Q: The target is a DUF1798 domain-containing protein: MLSKENLDLKTYNEKLLRLNEEAESYYINQVRKEGYEPDFFGVVKPFADRVKETSENWKPLAEAFVLKTKPKHLYPIQITHTFDNLEVVAIKSFYPKTGLKKQIETFKSVAFVLNQLNQLLDEEQDTTHH

The starting antibody Fv, numbered sequentially along each chain, is: VH: QVQLQESGPGLVKPSETLSLTCTVSGGSMKRTAWSWVRQPPGKGLEWIGYIYYDGSTNYNPSLKSRLTISVDMSKSQFSLTLSSATAADTAVYYCARLHIIYPIRIIDYWGQGTLVTVSS VL: DIVMTQSPLSLPVTPGEPASISCRSSQSLLNKLDLQLLAWYLQKPGQSPQLLIYLASSRFSGVPDRFSGSGSGTDFTLKISRVEAEDVGVYYCMQMLQLPLTFGQGTRLEIK

Computed backbone of the complex, before any changes:
Amino acid sequence: MLSKENLDLKTYNEKLLRLNEEAESYYINQVRKEGYEPDFFGVVKPFADRVKETSENWKPLAEAFVLKTKPKHLYPIQITHTFDNLEVVAIKSFYPKTGLKKQIETFKSVAFVLNQLNQLLDEEQDTTHH
Amino acid sequence: QVQLQESGPGLVKPSETLSLTCTVSGGSMKRTAWSWVRQPPGKGLEWIGYIYYDGSTNYNPSLKSRLTISVDMSKSQFSLTLSSATAADTAVYYCARLHIIYPIRIIDYWGQGTLVTVSS
Amino acid sequence: DIVMTQSPLSLPVTPGEPASISCRSSQSLLNKLDLQLLAWYLQKPGQSPQLLIYLASSRFSGVPDRFSGSGSGTDFTLKISRVEAEDVGVYYCMQMLQLPLTFGQGTRLEIK
Repeated sequence: MLSKENLDLKTYNEKLLRLNEEAESYYINQVRKEGYEPDFFGVVKPFADRVKETSENWKPLAEAFVLKTKPKHLYPIQITHTFDNLEVVAIKSFYPKTGLKKQIETFKSVAFVLNQLNQLLDEEQDTTHH
Repeated sequence: QVQLQESGPGLVKPSETLSLTCTVSGGSMKRTAWSWVRQPPGKGLEWIGYIYYDGSTNYNPSLKSRLTISVDMSKSQFSLTLSSATAADTAVYYCARLHIIYPIRIIDYWGQGTLVTVSS
Repeated sequence: DIVMTQSPLSLPVTPGEPASISCRSSQSLLNKLDLQLLAWYLQKPGQSPQLLIYLASSRFSGVPDRFSGSGSGTDFTLKISRVEAEDVGVYYCMQMLQLPLTFGQGTRLEIK
């Protein structure tokens, strides 16, 4: 059984995974197309607001979790880097001047940390069921 | 559409406090910043400062010692006070909506403006 | 403070002809996200400013396509492909890279 804080963390973490996938899909399928023009007020701002709200709730919970459980391959600095990369994803994903390789690496870096955190939260739940 | 309307006294005596209110209608005040900009007669635009909907503020350093901006979400209003007014504060004052997604800061809609004259 | 310098300060134009306004910043407006943090405003006679162009080249909703913005780094240009009578007014650039937000001194466009 996860604590209230860990249940909230899992909820935010899964939402950030979906937002990262949404940004990647939009980048590959829309932004890279010939004739694309960014739509700041209709697309970028609303998306960035959702990412900002979720990531601001996520970050203190993720930091607290990592500091308390001290997992083998997830450190507090990776939480900070993921938060910073989510700010990049929220905006830069909608602008075609961003190089494809670099942007894909950013999506993968974010997904790696969020998936690792989900796995650690699942392991915490399994431990408490014992 | 969001509409902004400035209100307050058009005449202020030197050394007294300039005070204005902006009423926001046709939209939410959430997740945005609310800015003041002024324009002395026949001159250009000077940014005064903003308040984010959470109450956090940023002021132009040139004015910050005399400046207060506040927001009342329940009244859909934000306000400006500028203490120790001088003739140099005579200007048309605009309130405006400021979108912030750091590092991007865009003013999209402006009020109609109100002239404040500082004179004895 | 970032200083924004416009030229020309006065621009008489014949209707139907193109117009070009220059804005130069005292430092690059390119941010870490590779965005050019500049906006253009028009203040028509007796009116408040209105947004024309943001992020150097994006037209705001309702702005005619005869308006276009370009440039990078420290040098930016607003172009009007065919000037109309309703385009008269003062044009301002504004940098959005850092606080305080700062405007150019304005370019007054008027009909000859």

A: All structures and binding outcomes here are computed predictions, not measurements.

Q: The first mutant has heavy-chain substitutions H:R31D and H:I101V. H:Arg31 touches the target's Asp49, salt-bridges Glu53 and makes a backbone hydrogen bond to Lys45; H:Ile101 touches target Lys45, Ala48 and Ile91. Would this mutant be a poorer binder?

A: No, it is predicted to be better, and becomes the template. H:Asp31 keeps the hydrogen bond but loses the salt bridge and sits near like-charged Asp49. H:Val101 adds target Phe40, so the smaller side chain may fit better, though neither substitution is tested alone.

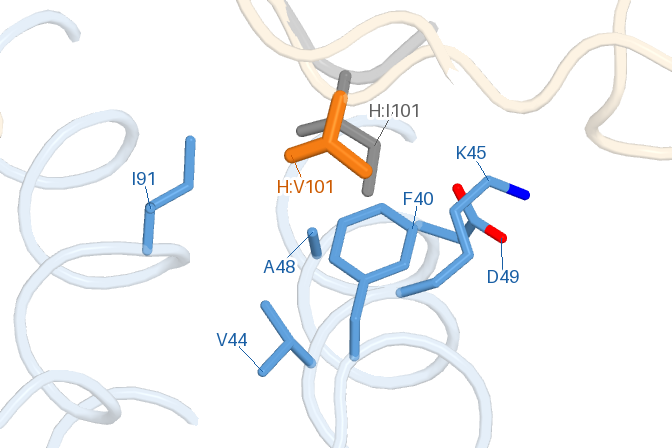
H:I101V near Phe40, Lys45, Ala48 and Ile91, with the old side chain gray, the new orange and target residues blue. Only one of the repeated predictions is pictured each time, with dashes for its possible hydrogen bonds; the text counts only contacts that most of the models share.

Q: H:Val101 lies against target Phe40, Lys45, Ala48 and Ile91, while H:Ile106 and the light chain's L:Tyr54 meet Phe40 and Phe41. Do H:V101R, H:I106Y and L:Y54K compromise binding?

A: Yes, predicted binding falls sharply. No reliable pose emerges, so the new contacts are unknown. Placing positive charges against a largely hydrophobic patch is a plausible cause.

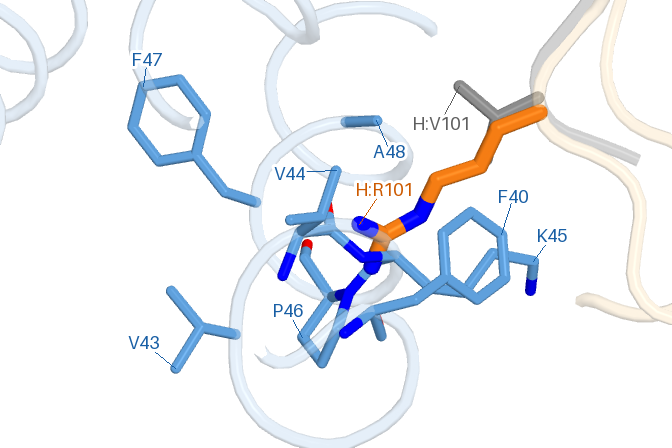
H:V101R overlaid on the template's pose, near target Phe40, Lys45 and Ala48.

Q: H:Asp108 rests on target Phe41, and L:Leu55 on Tyr95. Are H:D108F and L:L55Y likely to strengthen binding?

A: No, they are expected to weaken it greatly. The antibody cannot be placed with confidence, so crowding by the larger rings is only a guess.

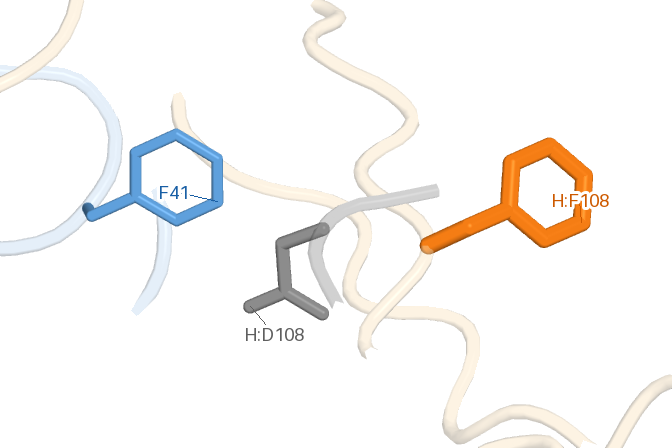
H:D108F overlaid on the template's pose, beside target Phe41.

Q: H:Tyr52 grazes target Lys52, and L:Leu35 leans on Tyr95. Suppose H:Y52F and L:L35G were present. Would binding be poorer?

A: Yes, far poorer in the prediction. H:Phe52 still grazes Lys52 and H:His99 gains target Phe40, but L:Gly35 loses Tyr95. That lost hydrophobic contact, perhaps with a looser CDR-L1, is the likelier cause.

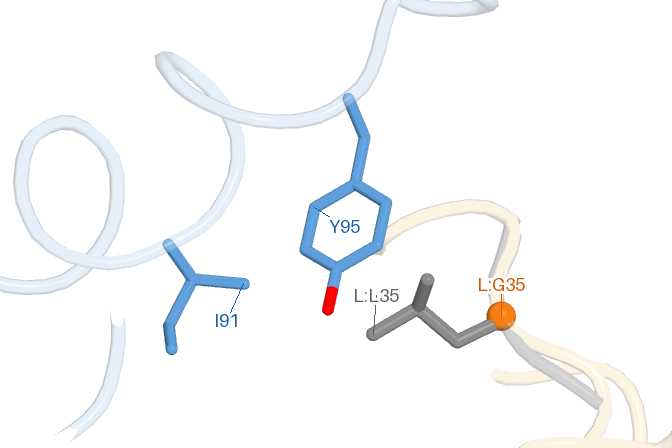
L:L35G near target Ile91 and Tyr95.

Q: H:Lys30 has no stable contact, H:Tyr52 skims target Lys52, and H:Val101 sits among Phe40, Lys45, Ala48 and Ile91. Do H:K30R, H:Y52I and H:V101T compromise binding?

A: Yes, modelled binding is weaker. Neither H:Arg30 nor H:Ile52 holds the target. H:Thr101 keeps Phe40 and hydrogen-bonds to target Asp49, but gives up its other packing. Although H:Asp31's unfavorable approach to Asp49 disappears, a hydroxyl may suit this spot less than valine's methyl.

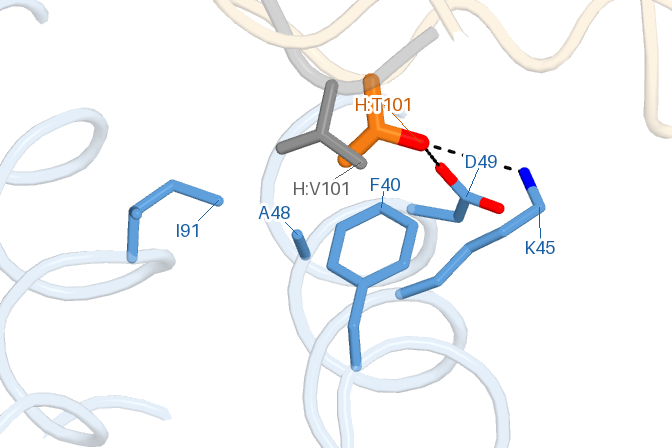
H:V101T near target Phe40, Ala48 and Asp49.

Q: H:Pro103 brushes target Ile91, H:Arg105 has no lasting contact, and L:Leu33 touches Ile91 and Lys92. Are H:P103G, H:R105K and L:L33N likely to strengthen binding?

A: Yes, a large gain is predicted, and this becomes the template. L:Asn33 keeps both contacts and hydrogen-bonds to target Glu87. H:Gly103 and H:Lys105 form no stable contacts, and H:Val101 loses Ile91, but H:Tyr102 gains packing against target Ala48 and Lys52, plus a hydrogen bond to Lys52's backbone. Replacing rigid proline with glycine may let CDR-H3 seat this tyrosine.

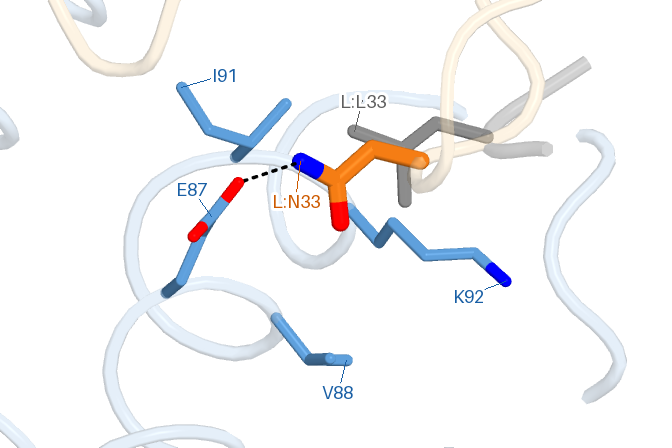
L:L33N near target Glu87, Ile91 and Lys92.

Q: H:Ile106 contacts target Phe40 and Phe41, and H:Asp108 contacts Phe41. With H:I106W and H:D108M, would this be a poorer binder?

A: Yes, a much poorer one is predicted. Both new residues keep those partners, but H:Asp31 loses its bond to Lys45, H:Val101 loses Ala48, and H:Ile104 loses Phe40. The added bulk may push neighboring residues off the target.

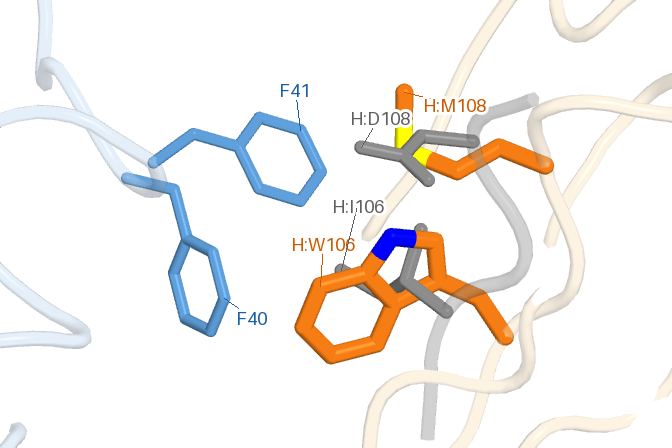
H:I106W and H:D108M beside target Phe40 and Phe41.

Q: H:Tyr102 spans target Ala48, Lys52, Glu87, Ala90 and Ile91; H:Ile106 meets Phe40 and Phe41; L:Phe60 meets Phe41. Do H:Y102G, H:I106T and L:F60I compromise binding?

A: Yes, severely, according to the prediction. H:Gly102 only brushes Ile91, while H:Thr106 and L:Ile60 touch just Phe41. L:Leu55 gains Phe40, but H:Val101 loses Ala48, and CDR-L1 loses packing and a hydrogen bond at Glu87. Removing the tyrosine ring probably contributes, alongside the other trimmed side chains.

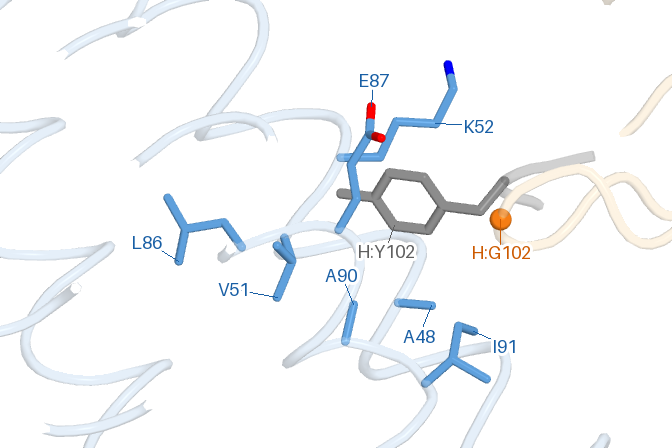
H:Y102G near target Ala48, Lys52, Glu87 and Ile91.

Q: L:Lys32 lies against target Glu87 in a salt bridge, and L:Ala56 has no consistent partner. Are L:K32R and L:A56G likely to strengthen binding?

A: No, they are predicted to be about neutral, so the template stays. L:Arg32 preserves both interactions, and L:Gly56 gains none. Either positive side chain seems to serve Glu87.

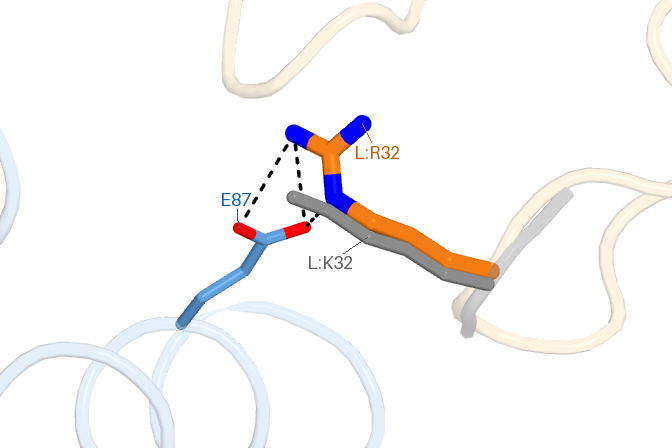
L:K32R beside target Glu87.

Q: H:Asp31 hydrogen-bonds to target Lys45, L:Tyr54 covers Phe40 and Phe41, and L:Leu55 now just grazes Phe40 and Tyr95. Suppose H:D31S, L:Y54F and L:L55F were present. Would binding suffer?

A: No, computed binding is about as good, and the template stays. H:Ser31 keeps the backbone bond and L:Phe54 both rings, suggesting that neither the acid nor the tyrosine hydroxyl is essential. L:Phe55 settles against Phe40, perhaps offsetting H:Val101's loss of Ala48 and H:Ile104's loss of Ile91.

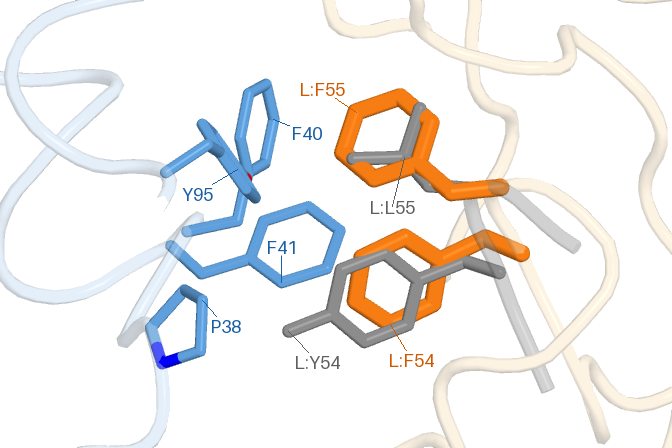
L:Y54F and L:L55F near target Phe40, Phe41 and Tyr95.

Q: H:Thr32 hardly reaches target Lys45. L:Lys32 and L:Asn33 engage Glu87, the asparagine also touching Ile91 and Lys92. Do H:T32D, L:K32R and L:N33H compromise binding?

A: No, the mutant roughly matches the template in predicted binding, without replacing it. H:Asp32 salt-bridges Lys45, L:Arg32 keeps the Glu87 bridge, and L:His33 retains asparagine's contacts while adding packing against target Glu87 and Val88. The contacts do not explain why no gain follows.

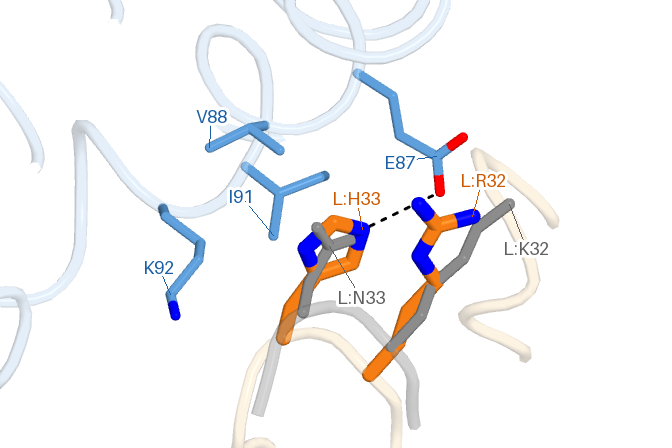
L:N33H and L:K32R near target Glu87, Val88, Ile91 and Lys92.

Q: Given H:Thr32's faint contact with target Lys45 and L:Lys32's bridge to Glu87, are H:T32F and L:K32R likely to strengthen binding?

A: No, the expected effect is about neutral, and neither is kept. H:Phe32 only skims Lys45 and L:Arg32 maintains the bridge, so the ring apparently finds nothing new to grip.

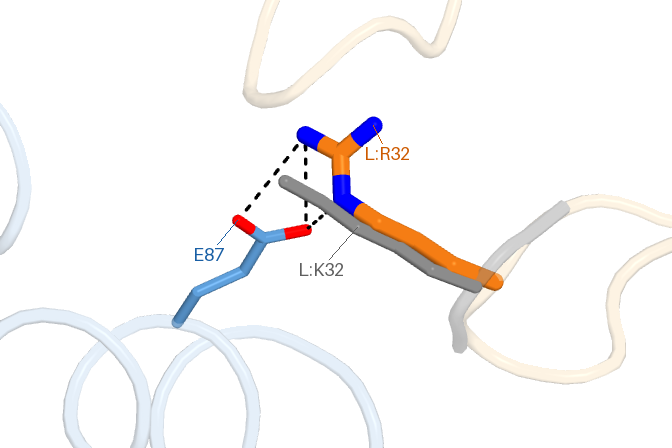
L:K32R next to target Glu87.

Q: H:Tyr102 reaches from target Ala48 and Lys52 to Glu87, Ala90 and Ile91, while L:Leu55 brushes Phe40 and Tyr95. Would H:Y102Q and L:L55M make a poorer binder?

A: Yes, predicted binding is poorer. H:Gln102 touches Glu87 and Ile91 and hydrogen-bonds to Glu87's backbone, but loses the rest. L:Met55 meets Phe40, while H:Val101, H:Ile104 and H:Asp108 lose Ala48, Ile91 and Phe41, respectively. Like glycine, glutamine probably cannot replace the ring's broad surface.

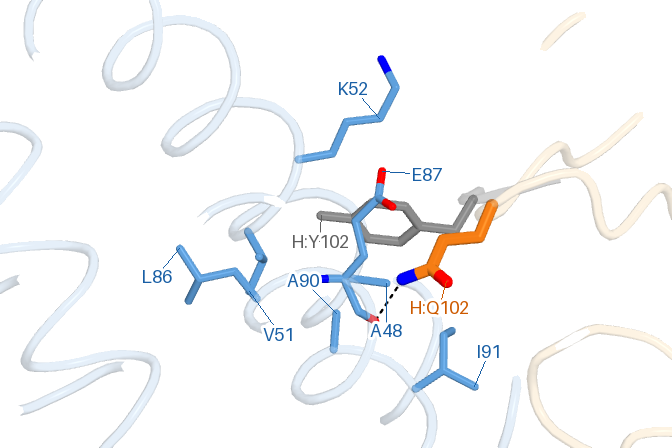
H:Y102Q near target Ala48, Lys52, Glu87 and Ile91.

Q: H:Ala33 has no firm contact, while L:Asn33 bonds to target Glu87 and touches Ile91 and Lys92. Do H:A33G and L:N33L compromise binding?

A: No, modelled binding is about level, and the template stays. H:Gly33 adds no contact; L:Leu33 lacks the hydrogen bond but lies against target Glu87, Val88, Ile91 and Lys92. Tolerating leucine's return hints that the earlier large gain owes more to the CDR-H3 substitutions.

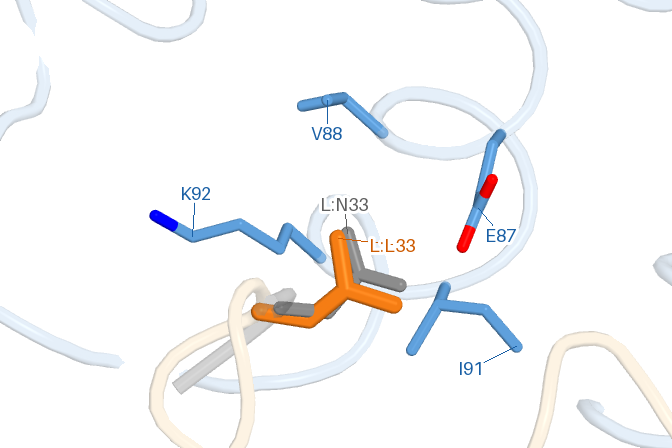
L:N33L near target Glu87, Val88, Ile91 and Lys92.

Q: Which design is best overall?

A: The sixth mutant, predicted to bind far better than the start, with a confidently modelled interface. It carries H:R31D, H:I101V, H:P103G, H:R105K and L:L33N: VH: QVQLQESGPGLVKPSETLSLTCTVSGGSMKDTAWSWVRQPPGKGLEWIGYIYYDGSTNYNPSLKSRLTISVDMSKSQFSLTLSSATAADTAVYYCARLHIVYGIKIIDYWGQGTLVTVSS VL: DIVMTQSPLSLPVTPGEPASISCRSSQSLLNKNDLQLLAWYLQKPGQSPQLLIYLASSRFSGVPDRFSGSGSGTDFTLKISRVEAEDVGVYYCMQMLQLPLTFGQGTRLEIK

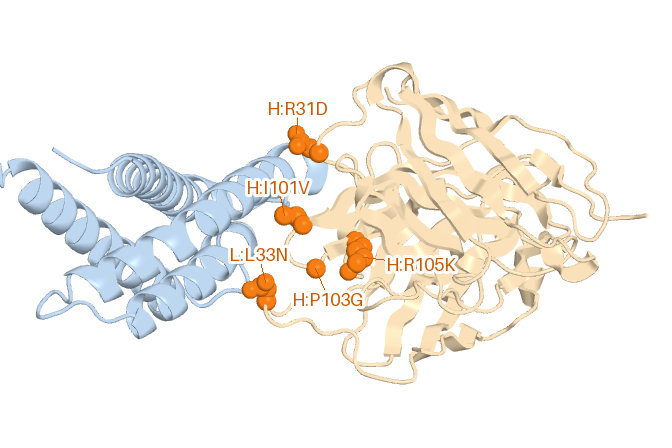
The final complex, with the target pale blue, the binder pale orange and the substituted side chains as orange spheres.

Q: What does this target want from a binder?

A: The predictions favor close-fitting hydrophobic cover for target Phe40 and Phe41, supplied by H:Val101, H:Ile104, H:Ile106, L:Phe60 and an aromatic ring at L:54. They also favor H:Tyr102 spanning the helical surface from Ala48 to Ile91, possibly helped by flexible H:Gly103, and L:Leu35 against Tyr95.

Around that core, lysine or arginine at L:32 pairs with target Glu87, L:Asp34 pairs with Lys92, and H:31 makes a backbone bond to Lys45. Positions H:32 and L:33 tolerate varied side chains.

Because the substitutions come in groups, individual blame is inferred, but the predictions disfavor charged or polar residues at H:101, extra bulk at H:106 and H:108, and stripping down H:Tyr102 or L:Leu35.